Mutations in a minibinder against a bacterial carrier domain-containing protein

The target is a bacterial carrier domain-containing protein.

Target sequence: MNDFERPIIEYISIMAAETGAAPVVRDTPLLEIGLLDSISLVKLVHFLEERFKISIPDTEIRAELFESPAKLASYVSRRAAQPA

Starting binder sequence: SIPKEFLRLIEEIQEKIAKKEYVVLHGGPNLEELEEILKEVEGLLEIVKKEEAKAIDPEVKEKFKILRRHAIFLIIIIEFAIEEAKERIRRAQ

Predicted starting complex, target first:
């Protein structure tokens, strides 16, 4: 859903701009391009939890989650649809 | 306010994570070195989990939660680098 993808792409693109990198798109391979370090990933997950009012358990924080903005948005959408 | 002993431990772990991450991202480690760094970060993660569970002060607990997530994300980065290194070895064969 675009309600999840757009804010996520926007946030990641702002992070990318801070390092001089190009904006990302929905299928940008986030780990392959070396955009994210551990600090950036902590901030990204905090953004997701605050913006979408979800809690992401450690056991669901895996590399597949950060494959692309679209994959991340799909996960967040499913998480937000579930009761706490 | 956070007691000094917890601040020292938090700062020590933060520094260890930062140094290991620098080696992973900029030091060009081989597969064996990546696997050694992975074990070290997994050890740090276990320490942080124990300290987070023991903490009563919400501010201290939050600091250890942040460290826990730093360690988890560094593990993800290292595992990705390991798979890249393994793939390069396979392609050279």
């Amino acid at each position: 859903m675009n309600d999840f993808e757009r804010p996520i792409i926007e946030y990641i693109s702002i992070m990318a701009a801070e390092t001089g990198a190009a904006p990302v798109v929905r299928d940008t391979p986030l780990l392959e391009i070396g955009l994210l370090d551990s600090i950036s990933l902590v901030k990204l997950v905090h953004f997701l939890e605050e913006r979408f009012k979800i809690s992401i358990p450690d056991t669901e924080i895996r590399a597949e989650l950060f494959e692309s903005p679209a994959k991340l948005a799909s996960y967040v959408s499913r998480r937000a649809a579930q009761p706490a | 306010s956070i007691p000094k002993e917890f601040l020292r431990l938090i700062e020590e772990i933060q520094e260890k994570i930062a140094k290991k991450e620098y080696v992973v991202l900029h030091g060009g480690p081989n597969l064996e070195e990546l696997e050694e760094i992975l074990k070290e970060v997994e050890g740090l993660l276990e320490i942080v989990k124990k300290e987070e569970a023991k903490a009563i002060d919400p501010e201290v607990k939050e600091k250890f939660k942040i460290l826990r997530r730093h360690a988890i994300f560094l593990i993800i980065i290292i595992e990705f680098a390991i798979e890249e290194a393994k793939e390069r070895i396979r392609r050279a064969q």

All structures and binding outcomes here are computed predictions, not measurements.

Step 1. The variant with Leu74 to His, Ile76 to Tyr and Phe80 to Met, all in the binder's third helix, shows much poorer predicted binding than the starting design. Tyr76 adds a hydrogen bond to the backbone of target Ile61, but Met80 loses target Glu32, and His74, like leucine, only grazes target Ser38. Nearby, binder His70 trades target Val42 for a hydrogen bond to Ser38, and binder Ile77 loses target Leu41. The blame cannot be assigned to one mutation, and the start remains the working design.

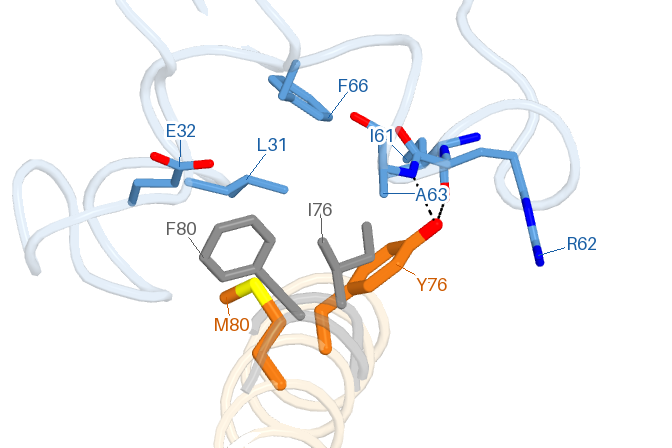
Ile76 to Tyr and Phe80 to Met beside target Leu31, Glu32, Ile61 and Ala63, with old side chains gray, new ones orange and target residues blue. The close-ups each come from a single predicted structure, whose polar contacts are dashed; some don't hold up in repeat predictions, and the text doesn't count them.

Step 2. The predicted effect of Phe73 to Tyr on binding, judged against the working design, is a reduction. From the third helix, Phe73 lies against target Ser38 and a nonpolar patch of Leu41, Val42, Val45, Ile61 and Phe66. Tyrosine loses Phe66, and binder His70 slips off target Ile39. The added hydroxyl probably fits poorly among these hydrophobic side chains.

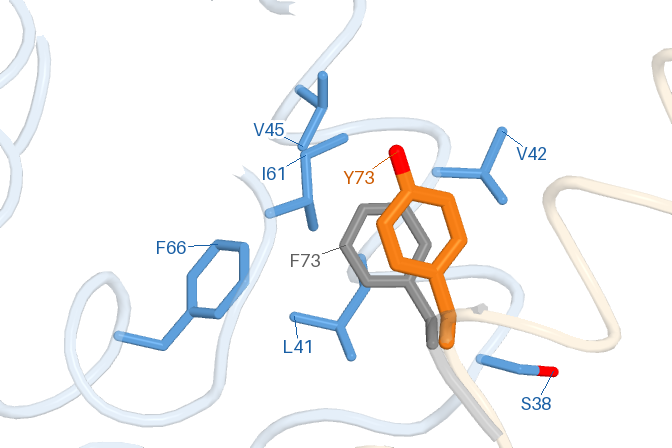
Phe73 to Tyr among target Leu41, Val42, Val45, Ile61 and Phe66.

Step 3. Arg69 to Ile, also in the third helix, is predicted to underperform the working design by a wide margin. The arginine forms a salt bridge with target Glu49, hydrogen bonds to the backbone of target Ile56 and rests on target Ile61. With isoleucine, no reliable bound arrangement emerges. A short, uncharged side chain cannot make those polar links, which plausibly help to position the helix.

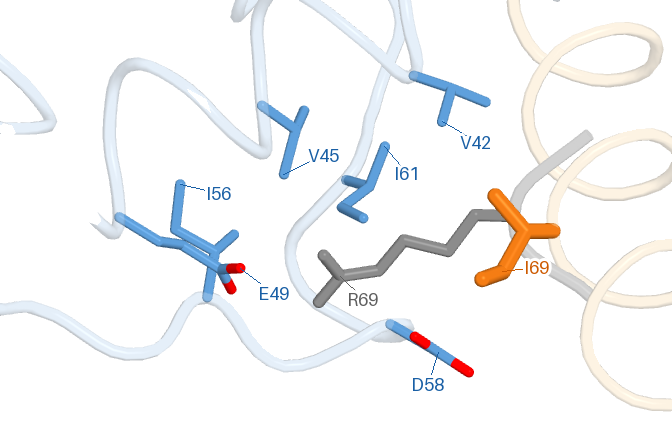
Arg69 to Ile near target Glu49, Ile56, Asp58 and Ile61.

Step 4. Arg69 to Phe, Ile72 to Phe and Ile76 to Met together give a binder modelled as probably looser than the working design. Phe69 exchanges arginine's polar links for packing on target Leu41, Val42, Val45 and Ile61. Phe72 adds target Ile61 to its Asp58 contact, while Met76 leaves Ile61 and reaches target Leu31, Leu41 and Phe66. The binder shifts, and its Glu21 loses its hydrogen bonds to target Ser38. The extra nonpolar contact apparently fails to repay the lost polar bonds.

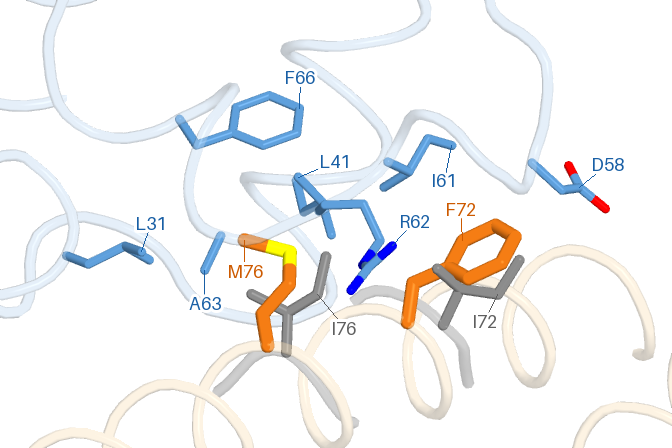
Ile76 to Met and Ile72 to Phe near target Leu31, Leu41, Asp58, Ile61 and Phe66.

Step 5. For Arg69 to Glu, Ile72 to Met and Phe80 to Ile, predicted binding is down. Glu69 gives up the links to target Glu49 and Ile56, instead touching target Val42 and hydrogen bonding to His46. Met72 stays on target Asp58, and Ile80 trades target Glu32 for Ala63. Reversing a charge near the target's acidic side chains is a likely cost, though it is not tested alone.

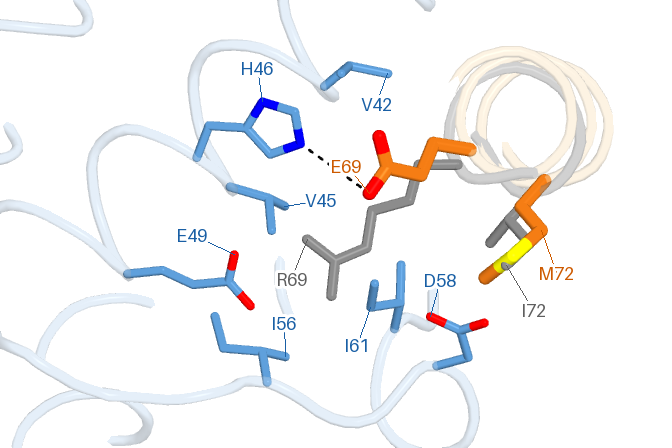
Arg69 to Glu and Ile72 to Met near target Val42, His46, Glu49 and Asp58.

Step 6. The variant with Ile72 to Phe and Phe73 to Trp shows far poorer predicted binding. The original pair covers target Asp58 and the nonpolar patch, but the new pair yields no dependable model of the complex. Phe72 still allows docking in step 4, which points tentatively to the bulk of tryptophan, alone or crowded by its neighbour.

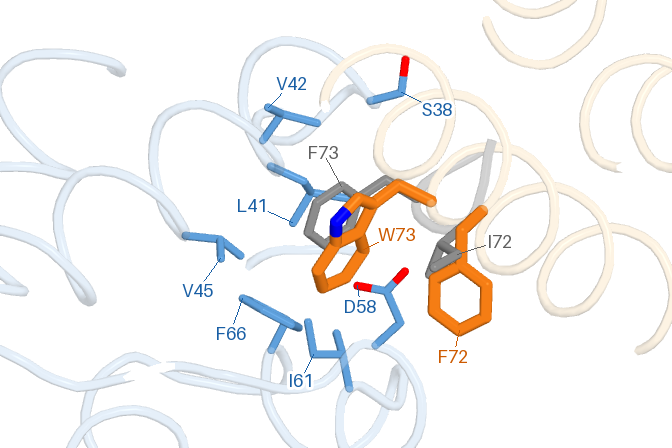
Phe73 to Trp and Ile72 to Phe near target Leu41, Val42, Asp58, Ile61 and Phe66.

Step 7. The computed effect of Leu74 to Met on binding is an improvement. Either side chain only brushes target Ser38, but binder His70 now packs and hydrogen bonds there, releasing target Val42. Flexible methionine may let the helix settle better. However, the same His70 rearrangement occurs in step 1, so the contacts do not fully explain the gain. Met74 enters the working design.

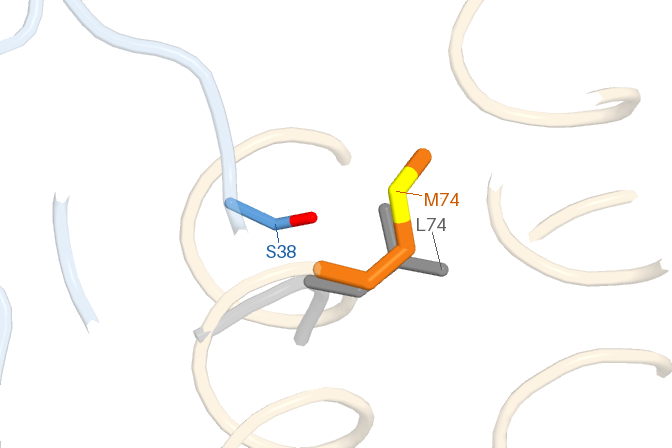
Leu74 to Met beside target Ser38.

Step 8. Glu21 to Asp, in the binder's first helix, is predicted to underperform the working design. Glutamate packs against target Asp37 and Ser38, hydrogen bonding to both the side chain and backbone of the serine. The shorter aspartate loses the packing and the backbone bond, yet stays near the like charge of Asp37. Binder Arg69 also leaves target Ile61. Small gains by binder Leu25 and Met74 seem not to compensate.

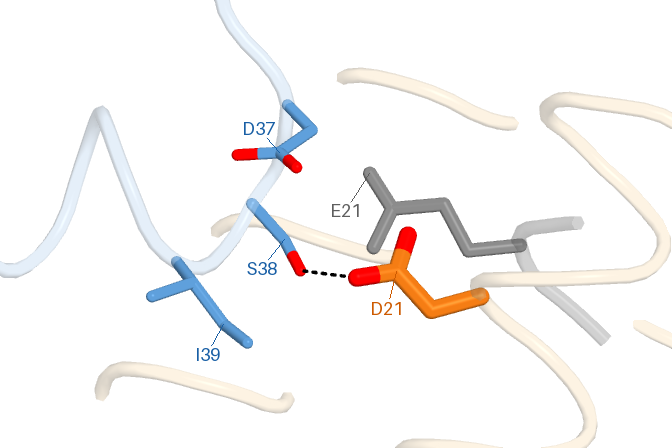
Glu21 to Asp beside target Asp37, Ser38 and Ile39.

Step 9. Leu25 to Val in the first helix, with Arg69 to Ile and Phe73 to Tyr, is expected to bind far more loosely than the working design. No credible docked structure results. Leu25 has only a marginal contact with target Asp37, whereas Arg69 now bridges to both target Glu49 and Asp58, and Phe73 covers the nonpolar patch. The mutations at 69 and 73 each hurt alone, so little is learned about Val25.

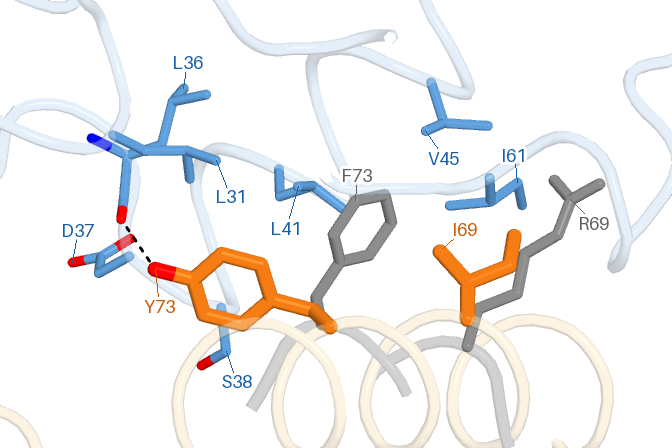
Phe73 to Tyr and Arg69 to Ile with target Ser38, Leu41, Val45 and Ile61.

Step 10. For Asp57 to Asn and Phe73 to Leu, predicted binding is up. Binder position 57 lies in a loop and makes no lasting target contact in either form. Leu73 keeps target Leu41, Val42, Ile61 and Phe66 while releasing Ser38 and Val45, and binder Met74 now packs on Ser38. A smaller hydrophobic side chain may seat more comfortably, although the removal of a charge at 57 could also contribute. Both mutations are carried forward.

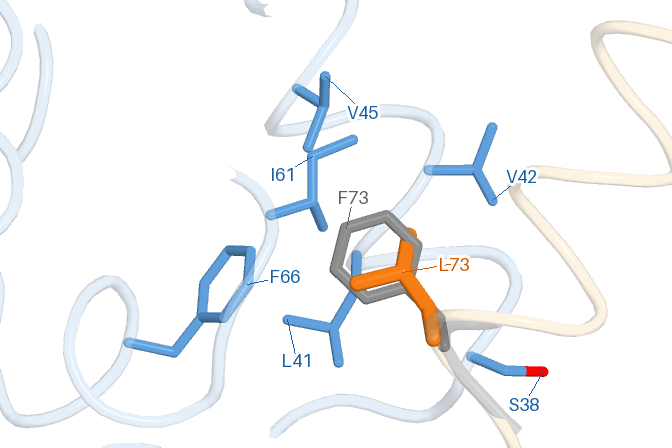
Phe73 to Leu among target Leu41, Val42, Ile61 and Phe66.

Step 11. The Leu25 to Ile variant shows essentially unchanged predicted binding. Leucine's faint contact with target Asp37 disappears, suggesting that it contributes little. The working design keeps Leu25.

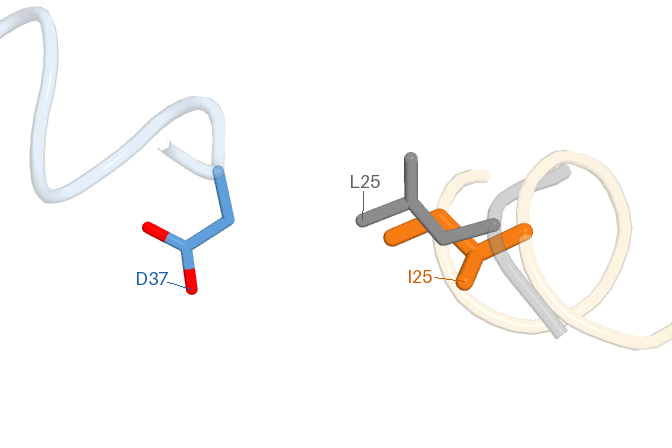
Leu25 to Ile near target Asp37.

Step 12. The predicted effect of Glu21 to Asn, Leu73 to Arg and Ile76 to Ser is a large reduction in binding. The original residues engage, respectively, target Ser38, the nonpolar patch, and target Ile61, Arg62 and Ala63. The variant has no trustworthy placement on the target. Burying a charge at 73 and removing hydrophobic bulk at 76 are both plausible causes, but neither is isolated.

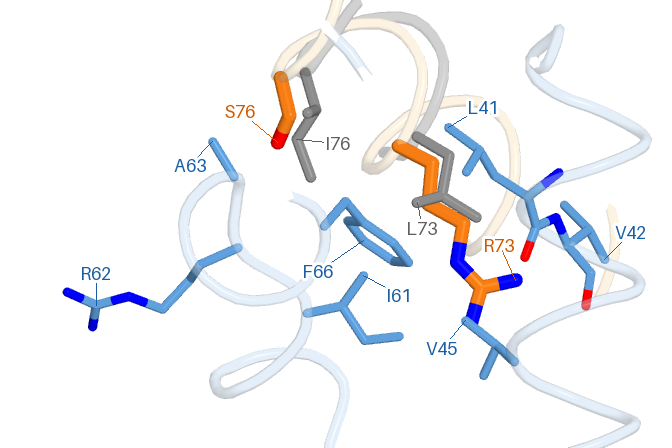
Leu73 to Arg and Ile76 to Ser, with the variant laid onto the earlier design's pose, near target Leu41, Ile61, Arg62, Ala63 and Phe66.

Step 13. The set Glu21 to Met, His70 to Asn and Phe80 to Asn is predicted to fall behind the working design. Met21 makes no steady contact, forfeiting the hydrogen bonds to target Ser38. In the third helix, Asn70 keeps its bond to that serine but no longer packs on it or on target Ile39, and Asn80 retains only target Leu31. New contacts from binder His26 to target Ile33 and binder Leu73 to target Ser38 appear insufficient to offset these losses.

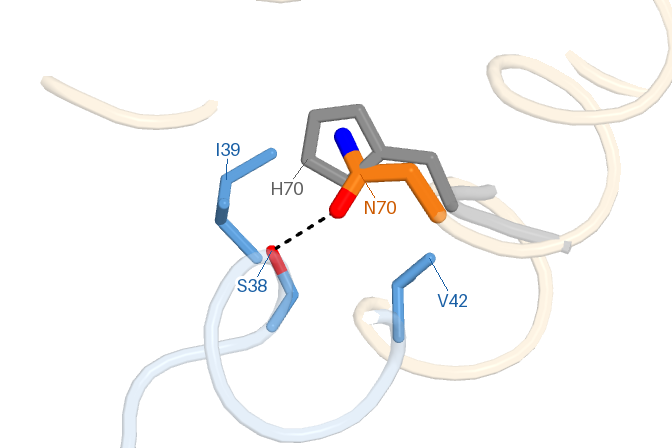
His70 to Asn beside target Ser38, Ile39 and Val42.

Step 14. Ile2 to Ser, Glu21 to Asp and Phe80 to Val together are modelled as probably binding more tightly than the working design. Position 2, at the binder's amino end, has no stable target contact before or after, and Val80 keeps target Leu31 but loses Glu32. Unlike in step 8, Asp21 preserves the packing and the side-chain and backbone hydrogen bonds at target Ser38, despite the nearby charge of target Asp37. Its fit evidently depends on the rest of the binder. The contacts do not reveal the source of the gain, and all three mutations are kept.

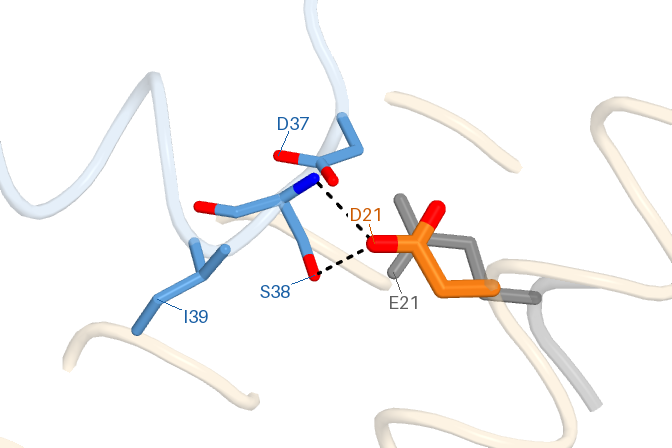
Glu21 to Asp next to target Asp37, Ser38 and Ile39.

Step 15. For Pro3 to Asn, His70 to Gln and Glu84 to Gln, predicted binding is flat. Position 3, at the start of the first helix, stays off the target. Gln70 reproduces histidine's hydrogen bond to target Ser38 and its packing on Ser38, Ile39 and Val42. Late in the third helix, Gln84 replaces a slight touch on target Ile33 with a hydrogen bond to the backbone of Glu32, without evident benefit. The working design stands.

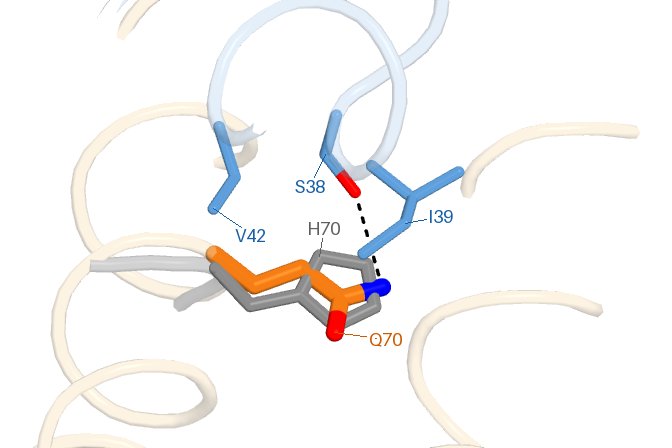
His70 to Gln beside target Ser38, Ile39 and Val42.

Step 16. The Leu25 to Met variant shows about the same predicted binding. Leucine by now rests on target Asp37, and the longer methionine also reaches target Gly34 and Leu36, while binder Val80 picks up target Ile33. These additions along the target's loop seem to be worth little, and Leu25 stays.

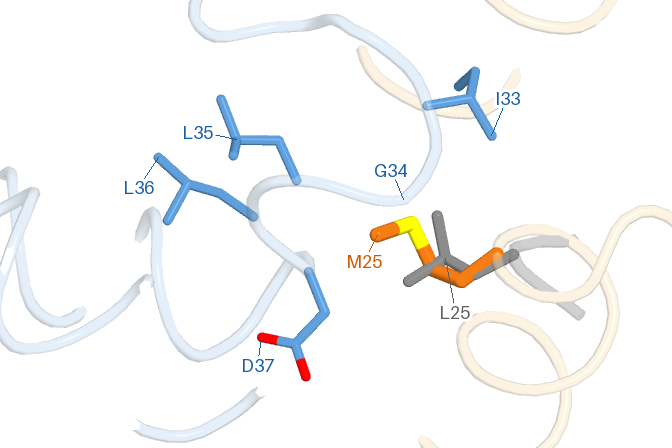
Leu25 to Met along target Gly34, Leu36 and Asp37.

Step 17. The computed effect of Ala55 to Val and Glu84 to Gln on binding is neutral. Binder position 55 is in a loop with no persistent target contact. Gln84, like glutamate, merely skims target Ile33, and the backbone bond of step 15 does not recur. Neither mutation is adopted.

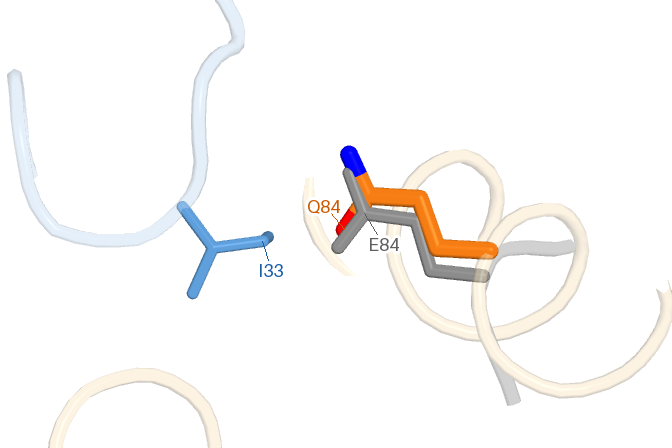
Glu84 to Gln near target Ile33.

Step 18. Ala55 to Val alone is predicted to match the working design. Neither side chain engages the target steadily, so the added bulk presumably has nothing to act on. Ala55 stays.

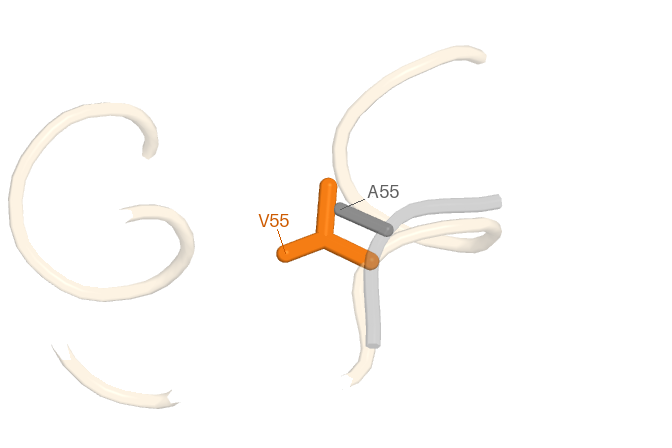
Ala55 to Val, with no target residue close enough to be drawn.

The best design overall is that of step 14, carrying Ile2 to Ser, Glu21 to Asp, Asp57 to Asn, Phe73 to Leu, Leu74 to Met and Phe80 to Val. Its interface is modelled with confidence, and its predicted binding is far better than that of the start.

Final binder sequence: SSPKEFLRLIEEIQEKIAKKDYVVLHGGPNLEELEEILKEVEGLLEIVKKEEAKAINPEVKEKFKILRRHAILMIIIIEVAIEEAKERIRRAQ

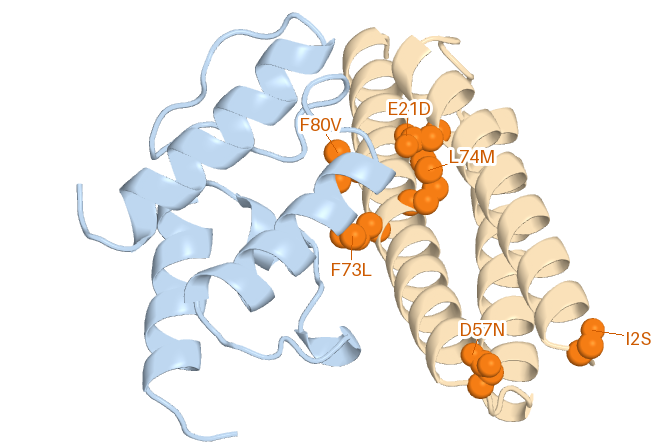
The whole final complex, with the target pale blue, the binder pale orange and side chains that differ from the start as orange spheres.

The predictions favor a binder whose third helix lays moderately sized hydrophobic side chains on the target: leucine at 73 against target Leu41, Val42, Ile61 and Phe66, flanked by isoleucines at 76 and 77. Methionine is preferred to leucine at 74, and valine suffices at 80 against target Leu31.

Polar links border this core. The predictions favor arginine at binder position 69, pairing with target Glu49 and Asp58, while binder Arg68 also meets Asp58. Target Ser38 takes hydrogen bonds from histidine or glutamine at binder position 70 and from an acidic residue at 21, where aspartate works only in some settings. Binder positions 25, 55 and 84 appear tolerant of modest changes.

The predictions disfavor replacing Arg69, placing tyrosine at 73, and the combinations that put tryptophan or arginine there. They also argue against giving up the polar links for broader nonpolar contact.